# Mutations in a nanobody directed at a histidine kinase dimerisation domain

The binder covered a helical surface of a Katanobacteria signal transduction histidine kinase protein containing a dimerisation/phosphoacceptor domain. Small, hydrophobic and aromatic side chains lay on this surface alongside charged ones. All structures and effects on binding were computed rather than measured, and may be mistaken.

Target sequence: MSDINIKKIRDLLHNVNSPITTIMGYSELIQRKYTEGNINDPEKVIDWIKAIHGETLRIRDYVKDISEEVSEIKEE

Starting nanobody: QVQLQESGGGLVQAGGSLRLSCTYSGQIDSIILIGWFRQAPGKERETVATITMLSGFAQYADAVKGRFTISRDNAKDTVYLEMNSLKPEDTAVYYCASINEDSEGGRYGNWGQGTQVTVSS

Computed backbone of the complex, before any changes:
């Protein structure tokens, strides 16, 4: 018999906030550089996009963990 | 490069208030995010609050929501942490850190030296 850990789900939900803020920061940076015509190194832009993608994968992993915790409720 | 310096720490009674400052210098236009972190004795370092430098979008740890406010003052090149309703469990060394344009993939790579906050019962 598995019981849901409400605290664990809350902790996972809160962990999503950090990658959201980081994604927001990088997307704002890219938008500013583009609108100011200040893209001097396309490889840096690709690196910033890779950072966004990495943070998106972290969110996916947290959501997967939350889904697994919630699915244990249905088995009871 | 970017340099960060914390100030404003000290000893305060429970229920009291402090304002921490994180002054940044150098290539300040490269700063994407600034965060406040803390480490209590025998504990792992934890995120307290973060702010995006362009829009001022802020996020907080659950333990400090409603009591702490992160803000920035572009004219003074400073990010603040207003700490109200302080509790003994807020006792820690507080660090500011930044993610810059050249930082490795979403990691805080520039750190201040820290400032001690002690909340007495």
């Amino acid at each position: 018999m598995s019981d849901i850990n409400i605290k664990k789900i809350r902790d996972l939900l809160h962990n999503v906030n950090s990658p959201i803020t980081t994604i927001m920061g990088y997307s704002e940076l890219i938008q500013r550089k583009y609108t100011e015509g200040n893209i001097n190194d396309p490889e840096k832009v690709i690196d910033w996009i890779k950072a966004i993608h990495g943070e998106t994968l972290r969110i996916r992993d947290y959501v997967k963990d939350i889904s697994e915790e919630v699915s244990e409720i249905k088995e009871e | 490069q970017v340099q960060l310096q914390e100030s404003g720490g000290g000893l305060v009674q429970a229920g009291g208030s402090l304002r921490l400052s994180c002054t940044y210098s150098g290539q300040i236009d490269s700063i994407i995010l600034i965060g406040w972190f803390r480490q209590a004795p025998g504990k792992e370092r934890e995120t307290v609050a973060t702010i995006t430098m362009l829009s001022g979008f802020a996020q907080y740890a659950d333990a400090v929501k409603g009591r702490f406010t992160i803000s920035r003052d572009n004219a003074k090149d400073t990010v603040y942490l207003e700490m109200n309703s302080l509790k003994p469990e807020d006792t820690a060394v507080y660090y500011c850190a930044s993610i810059n344009e050249d930082s490795e993939g979403g990691r805080y790579g520039n750190w201040g030296q820290g400032t001690q906050v002690t909340v007495s019962s």

Residues were numbered sequentially along each chain, not by an antibody scheme. Every mutation was in the binder, and each trial was compared with the parent sequence, the best design up to that point.

Trial 1. L33F, L54R and D102T together were predicted to be severely damaging. In the parent sequence, CDR1 L33 lay against target T21, T22 and G25, CDR2 L54 against target E28 and R32, and CDR3 D102 formed a salt bridge with target K44. The mutant could not be placed reliably. Crowding, repulsion from target R32 and loss of the salt bridge were all possible causes.

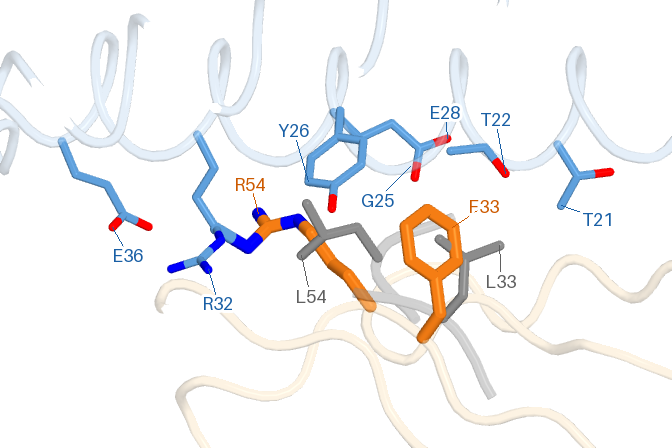
L33F and L54R near target T21, T22, G25, E28 and R32, with old side chains gray, new ones orange and target residues blue. Here and below, any dashes link polar atoms that lie close in one sampled model; the text follows the consensus of the predictions, so the two can differ.

Trial 2. I32V in CDR1 was predicted to be neutral. Isoleucine reached target G25, Y26 and L29, whereas valine retained only G25, and binder G106 lost its backbone hydrogen bond to target Y26. The extra methyl group was apparently dispensable. The parent sequence was kept.

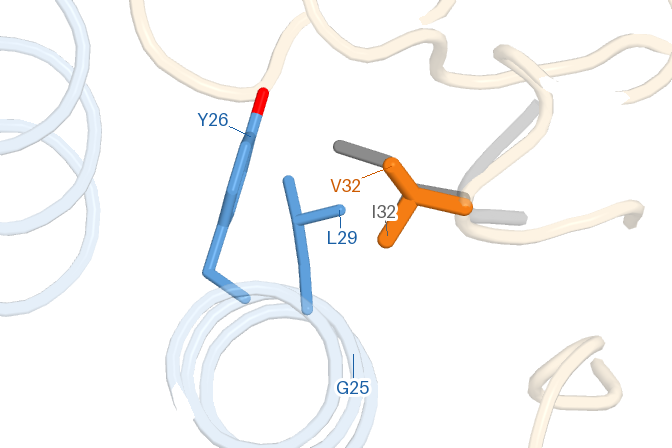
I32V with target G25, Y26 and L29.

Trial 3. D29Q in CDR1 left predicted binding essentially unchanged and was not adopted. Aspartate had a backbone-mediated hydrogen bond with target R32, while glutamine made no lasting contact, suggesting that this bond contributed little.

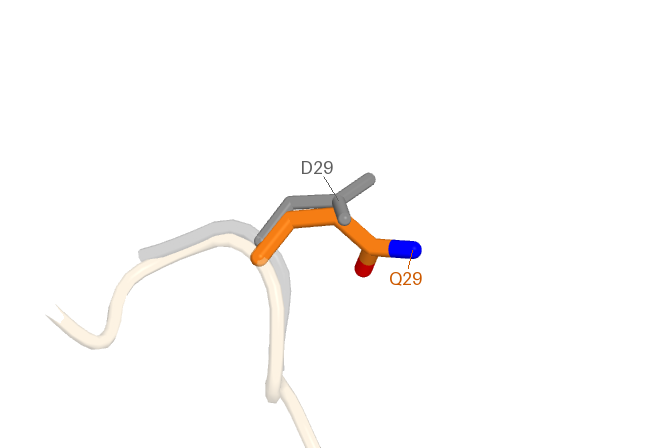
D29Q, with no target residue near enough to be drawn.

Trial 4. G105R in CDR3 was predicted to be tolerated, without improving on the parent sequence. Glycine only grazed target Y26, A51 and E55. Arginine rested against target K50 and A51 and formed a salt bridge with target D47, but repulsion from K50 may have cancelled the gain.

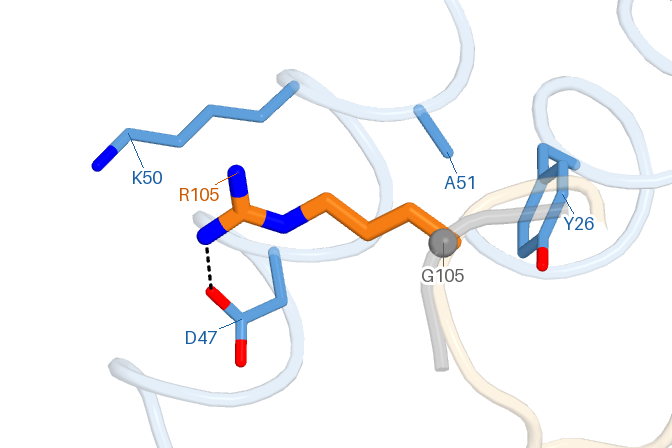
G105R with target Y26, D47, K50 and A51.

Trial 5. T52Y in CDR2 gave a far poorer predicted binder. Threonine sat against target M24, and the tyrosine variant had no dependable binding mode. The aromatic ring probably could not fit so close to the helix.

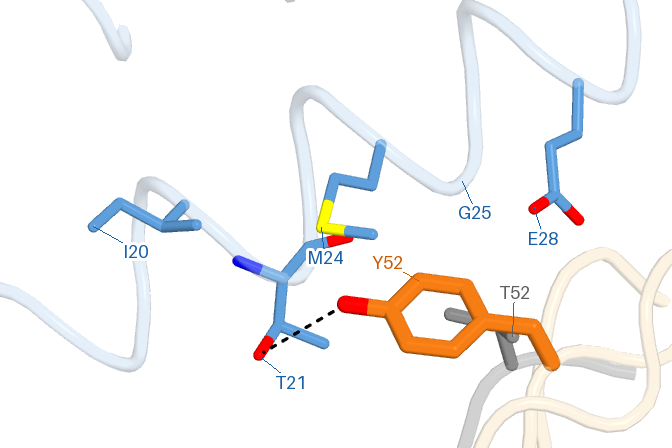
T52Y with target T21, M24, G25 and E28.

Trial 6. The combination of Q59V, I99F and N100Y was predicted to be deleterious. CDR2 Q59 had contacted target N17, while in CDR3, I99 lay against target Y26 and N100 brushed it. Adjacent new rings may have crowded Y26, but the mutant's position was too uncertain to tell.

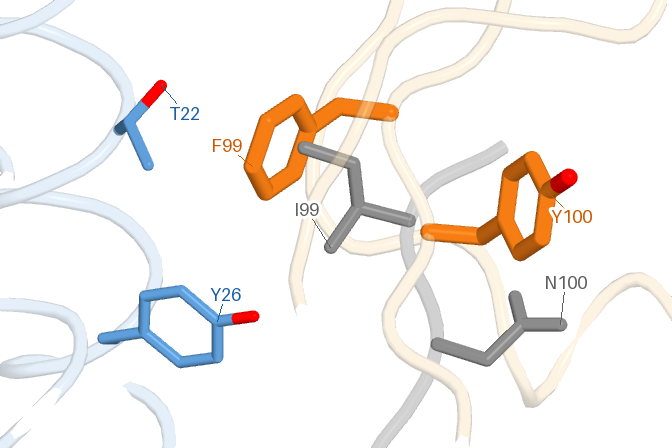
I99F and N100Y with target T22 and Y26.

Trial 7. D29S, N100D and G106L were predicted to be strongly deleterious as a set. In the parent sequence, D29 and G106 had backbone hydrogen bonds with target R32 and Y26, respectively, and N100 lay just within reach of Y26. No reliable complex emerged, so the cause remained unresolved.

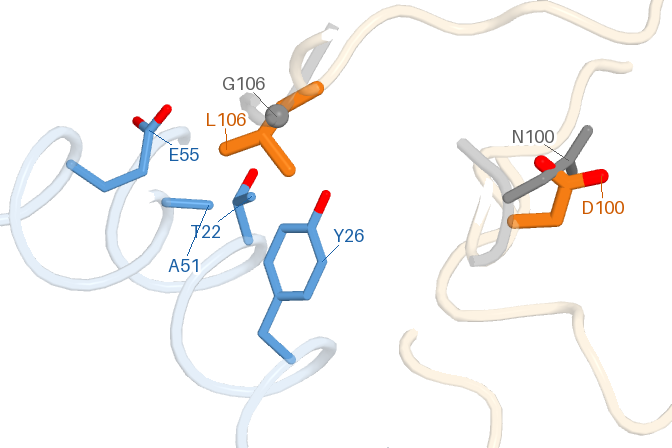
G106L and N100D with target T22, Y26, A51 and E55.

Trial 8. T50L in CDR2 was predicted to be beneficial. Threonine scarcely reached target T21, whereas leucine lay against both S18 and T21. The longer nonpolar side chain probably filled a gap over these small residues. This variant became the parent sequence.

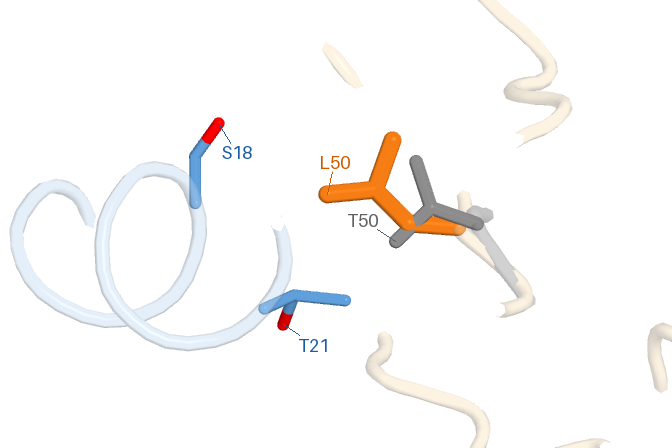
T50L with target S18 and T21.

Trial 9. T52E, S55T and E101G produced a much poorer predicted binder that could not be positioned reliably. CDR2 T52 and S55 had both hydrogen-bonded to target E28, while CDR3 E101 contacted target L29 and W48 and formed a salt bridge with target K33. Replacing a hydroxyl with a carboxylate beside E28 was a plausible cause, although it was not tested alone.

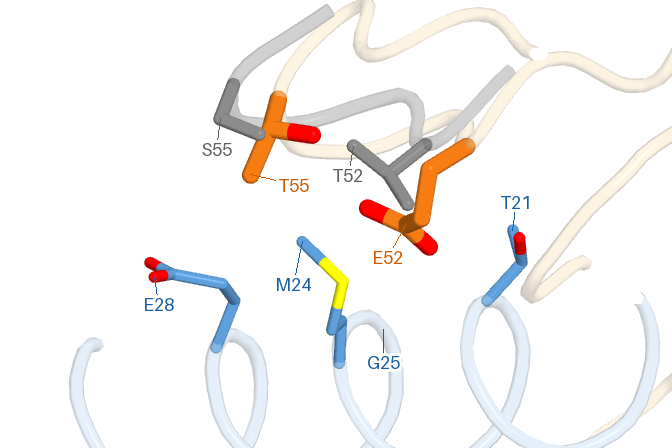
T52E and S55T with target T21, M24, G25 and E28.

Trial 10. I28V, L50T and E104K were together predicted to be damaging. Binder positions 28 (CDR1) and 104 (CDR3) had no persistent target contact before or after. Restoring T50 gave up the packing against target S18 and most of that against T21, the likeliest explanation given trial 8.

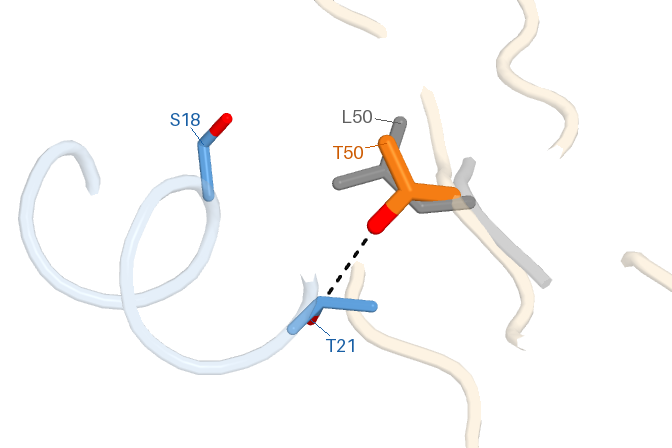
L50T with target S18 and T21.

Trial 11. The variant carrying I32V, L50T and L54E was a poorer predicted binder. V32 lost target L29, and T50 lost target S18 while hydrogen-bonding to T21. E54 also lost target L29 but gained a salt bridge with target R32, as did binder E101. The bond from binder G106 to target Y26 disappeared. The new polar contacts apparently did not offset these losses, particularly that of L50.

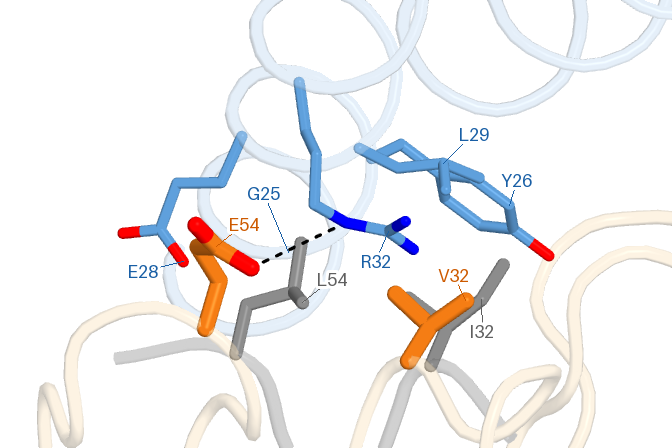
I32V and L54E with target G25, Y26, E28, L29 and R32.

Trial 12. L33K, F57V and G106S were jointly predicted to be deleterious. The new lysine hydrogen-bonded to target S18, T21 and T22, where leucine had packed against the threonines. CDR2 V57 still touched target M24, and S106 bonded to target E55 and R58 instead of Y26. Binder T52 lost its hydrogen bond to target E28. Burying a charge and removing an aromatic ring may have cost more than the new bonds returned.

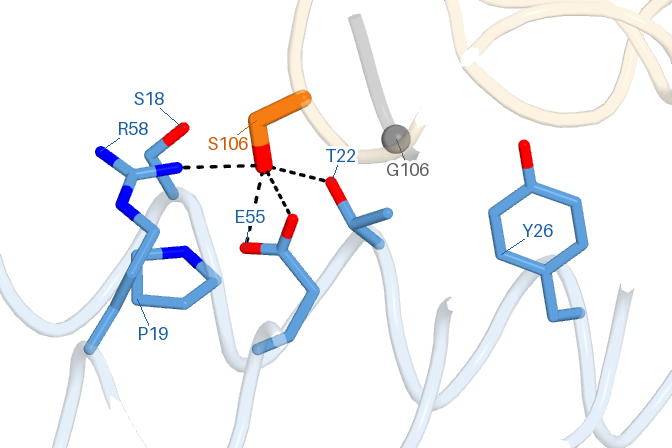
G106S with target T22, Y26, E55 and R58.

Trial 13. L50M, F57M and I99F were predicted to be highly damaging in combination. The original side chains covered target S18 and T21, M24, and Y26, respectively, and the mutant had no trustworthy placement. All the replacements were hydrophobic, suggesting that shape mattered as well as polarity.

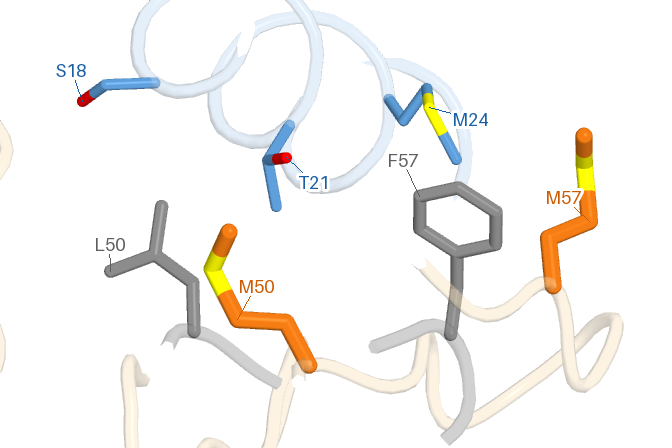
L50M and F57M with target S18, T21 and M24.

Trial 14. D29S, L54D and Q59N yielded a better predicted binder, which became the parent sequence. D54 gave up leucine's contact with target L29 but formed a salt bridge with target R32. N59 stayed against target N17 and added a hydrogen bond to T21, and binder S55 gained a backbone bond with target E28. S29 only skimmed R32, where D29 had no stable contact in the outgoing parent sequence. The polar CDR2 contacts probably helped, although no mutation was isolated.

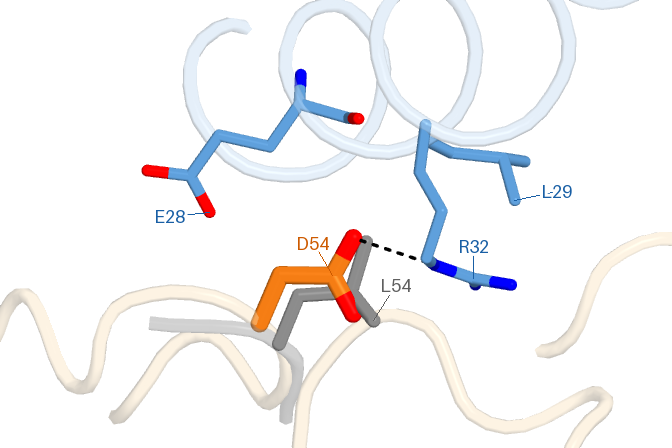
L54D with target E28, L29 and R32.

Trial 15. Together, I32V, E101G and G106P were predicted to be advantageous, and all were carried forward. V32 kept target G25 and Y26 but lost L29. G101 retained the backbone bond with target W48 while giving up glutamate's packing and its salt bridge with target K33. P106 lay against Y26 in place of glycine's hydrogen bond. Binder D102 lost its salt bridge with target K44, but binder S29 and S30 now hydrogen-bonded to target K33, and S29 also to R32. Removing the glutamate may have freed K33 for CDR1, while proline may have stiffened CDR3.

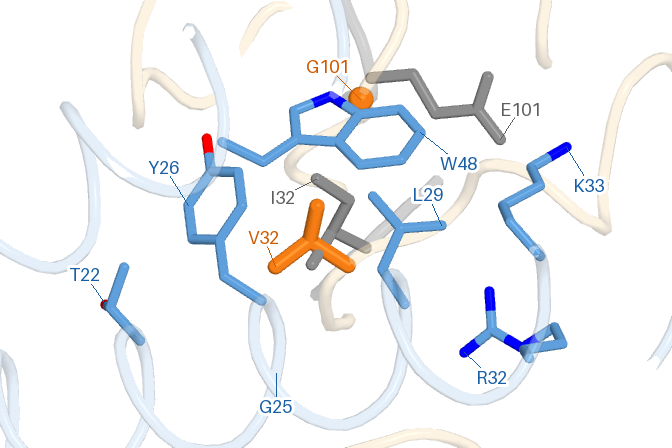
E101G and I32V with target G25, Y26, L29, K33 and W48.

Trial 16. F57S was predicted to be deleterious. Phenylalanine spanned target I20, T21 and M24, whereas serine reached only M24. CDR1 also lost hydrogen bonds to target R32 and K33, although binder D102 regained its salt bridge with K44. The ring appeared necessary to cover this largely nonpolar patch.

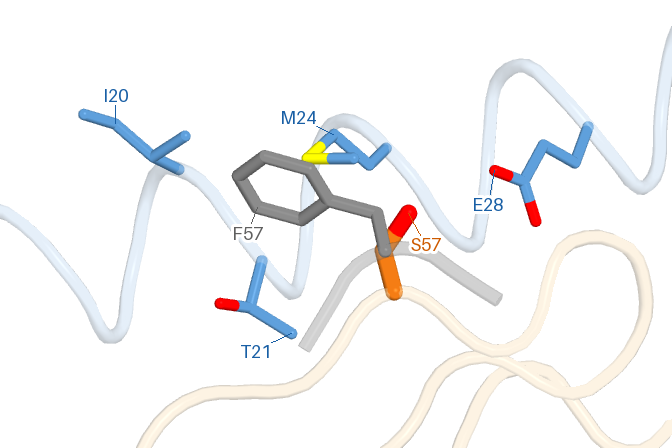
F57S with target I20, T21 and M24.

Trial 17. With S30Y, T52V and I99F, the design was a far poorer predicted binder. Y30 exchanged a hydrogen bond with target K33 for packing against K33 and W48, and F99 reached target T22 as well as Y26. V52 kept only target G25, losing M24 and the hydrogen bond to E28. The backbone bonds of binder M53 and D54 with E28 also vanished. Valine resembles threonine in size, so the missing hydroxyl was a likely contributor.

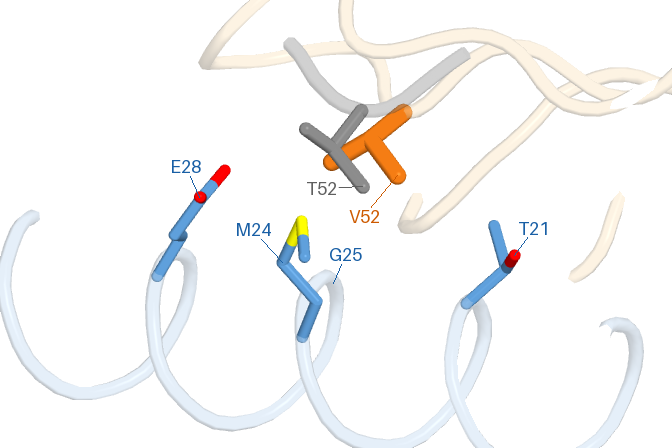
T52V with target M24, G25 and E28.

Trial 18. Reverting to the starting residues through S29D, D54L and P106G was predicted to be severely deleterious. D29 lost serine's bonds with target R32 and K33, and binder S30 and I31 lost theirs too. L54 touched target E28 and R32 but could not form the salt bridge, and G106 traded packing against target Y26 for a backbone bond. The polar contacts around R32 and K33 may have depended on one another.

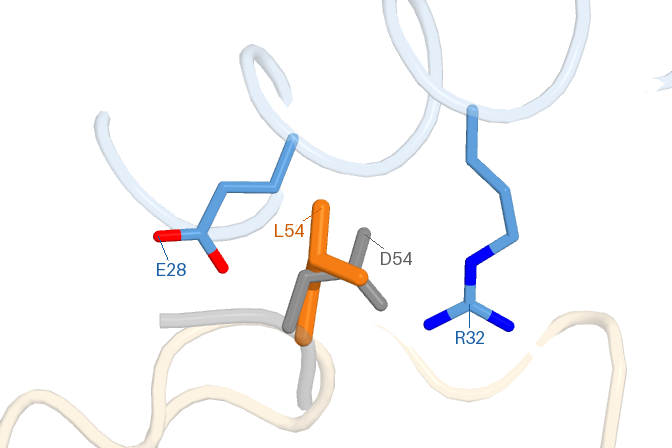
D54L with target E28 and R32.

The best design overall came from trial 15 and carried D29S, I32V, T50L, L54D, Q59N, E101G and G106P. It was a far better predicted binder than the starting nanobody, with moderate confidence in the modelled interface.

Final nanobody: QVQLQESGGGLVQAGGSLRLSCTYSGQISSIVLIGWFRQAPGKERETVALITMDSGFANYADAVKGRFTISRDNAKDTVYLEMNSLKPEDTAVYYCASINGDSEGPRYGNWGQGTQVTVSS

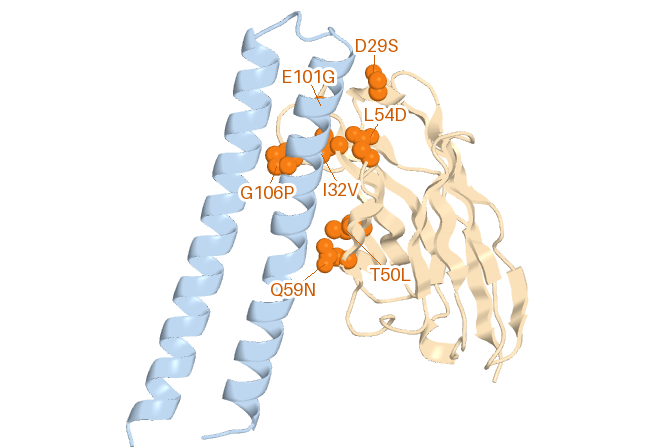
The final complex, with the target pale blue, the binder pale orange and side chains that differ from the start as orange spheres.

The predictions favored nonpolar coverage of the target helix from S18 to Y26. Single mutations supported leucine at binder position 50, over target S18 and T21, and phenylalanine at 57, over I20, T21 and M24. Binder L33, I99, P106 and either valine or isoleucine at 32 completed this surface.

The charged end of the site favored short polar side chains: binder T52 and S55 at target E28, D54 at target R32, and S29 and S30 at target K33. Binder N59 bonded to target T21, and G101 kept a backbone bond with W48. Support for most of these came from combined mutations.

The predictions argued against tyrosine at binder position 52 and serine at 57. Every other replacement of T52, L50 or L33, and every use of F99, also occurred in a poorer predicted binder, though always alongside other mutations. Extra salt bridges or hydrogen bonds brought no predicted gain when they came beside a like charge or with the loss of central packing.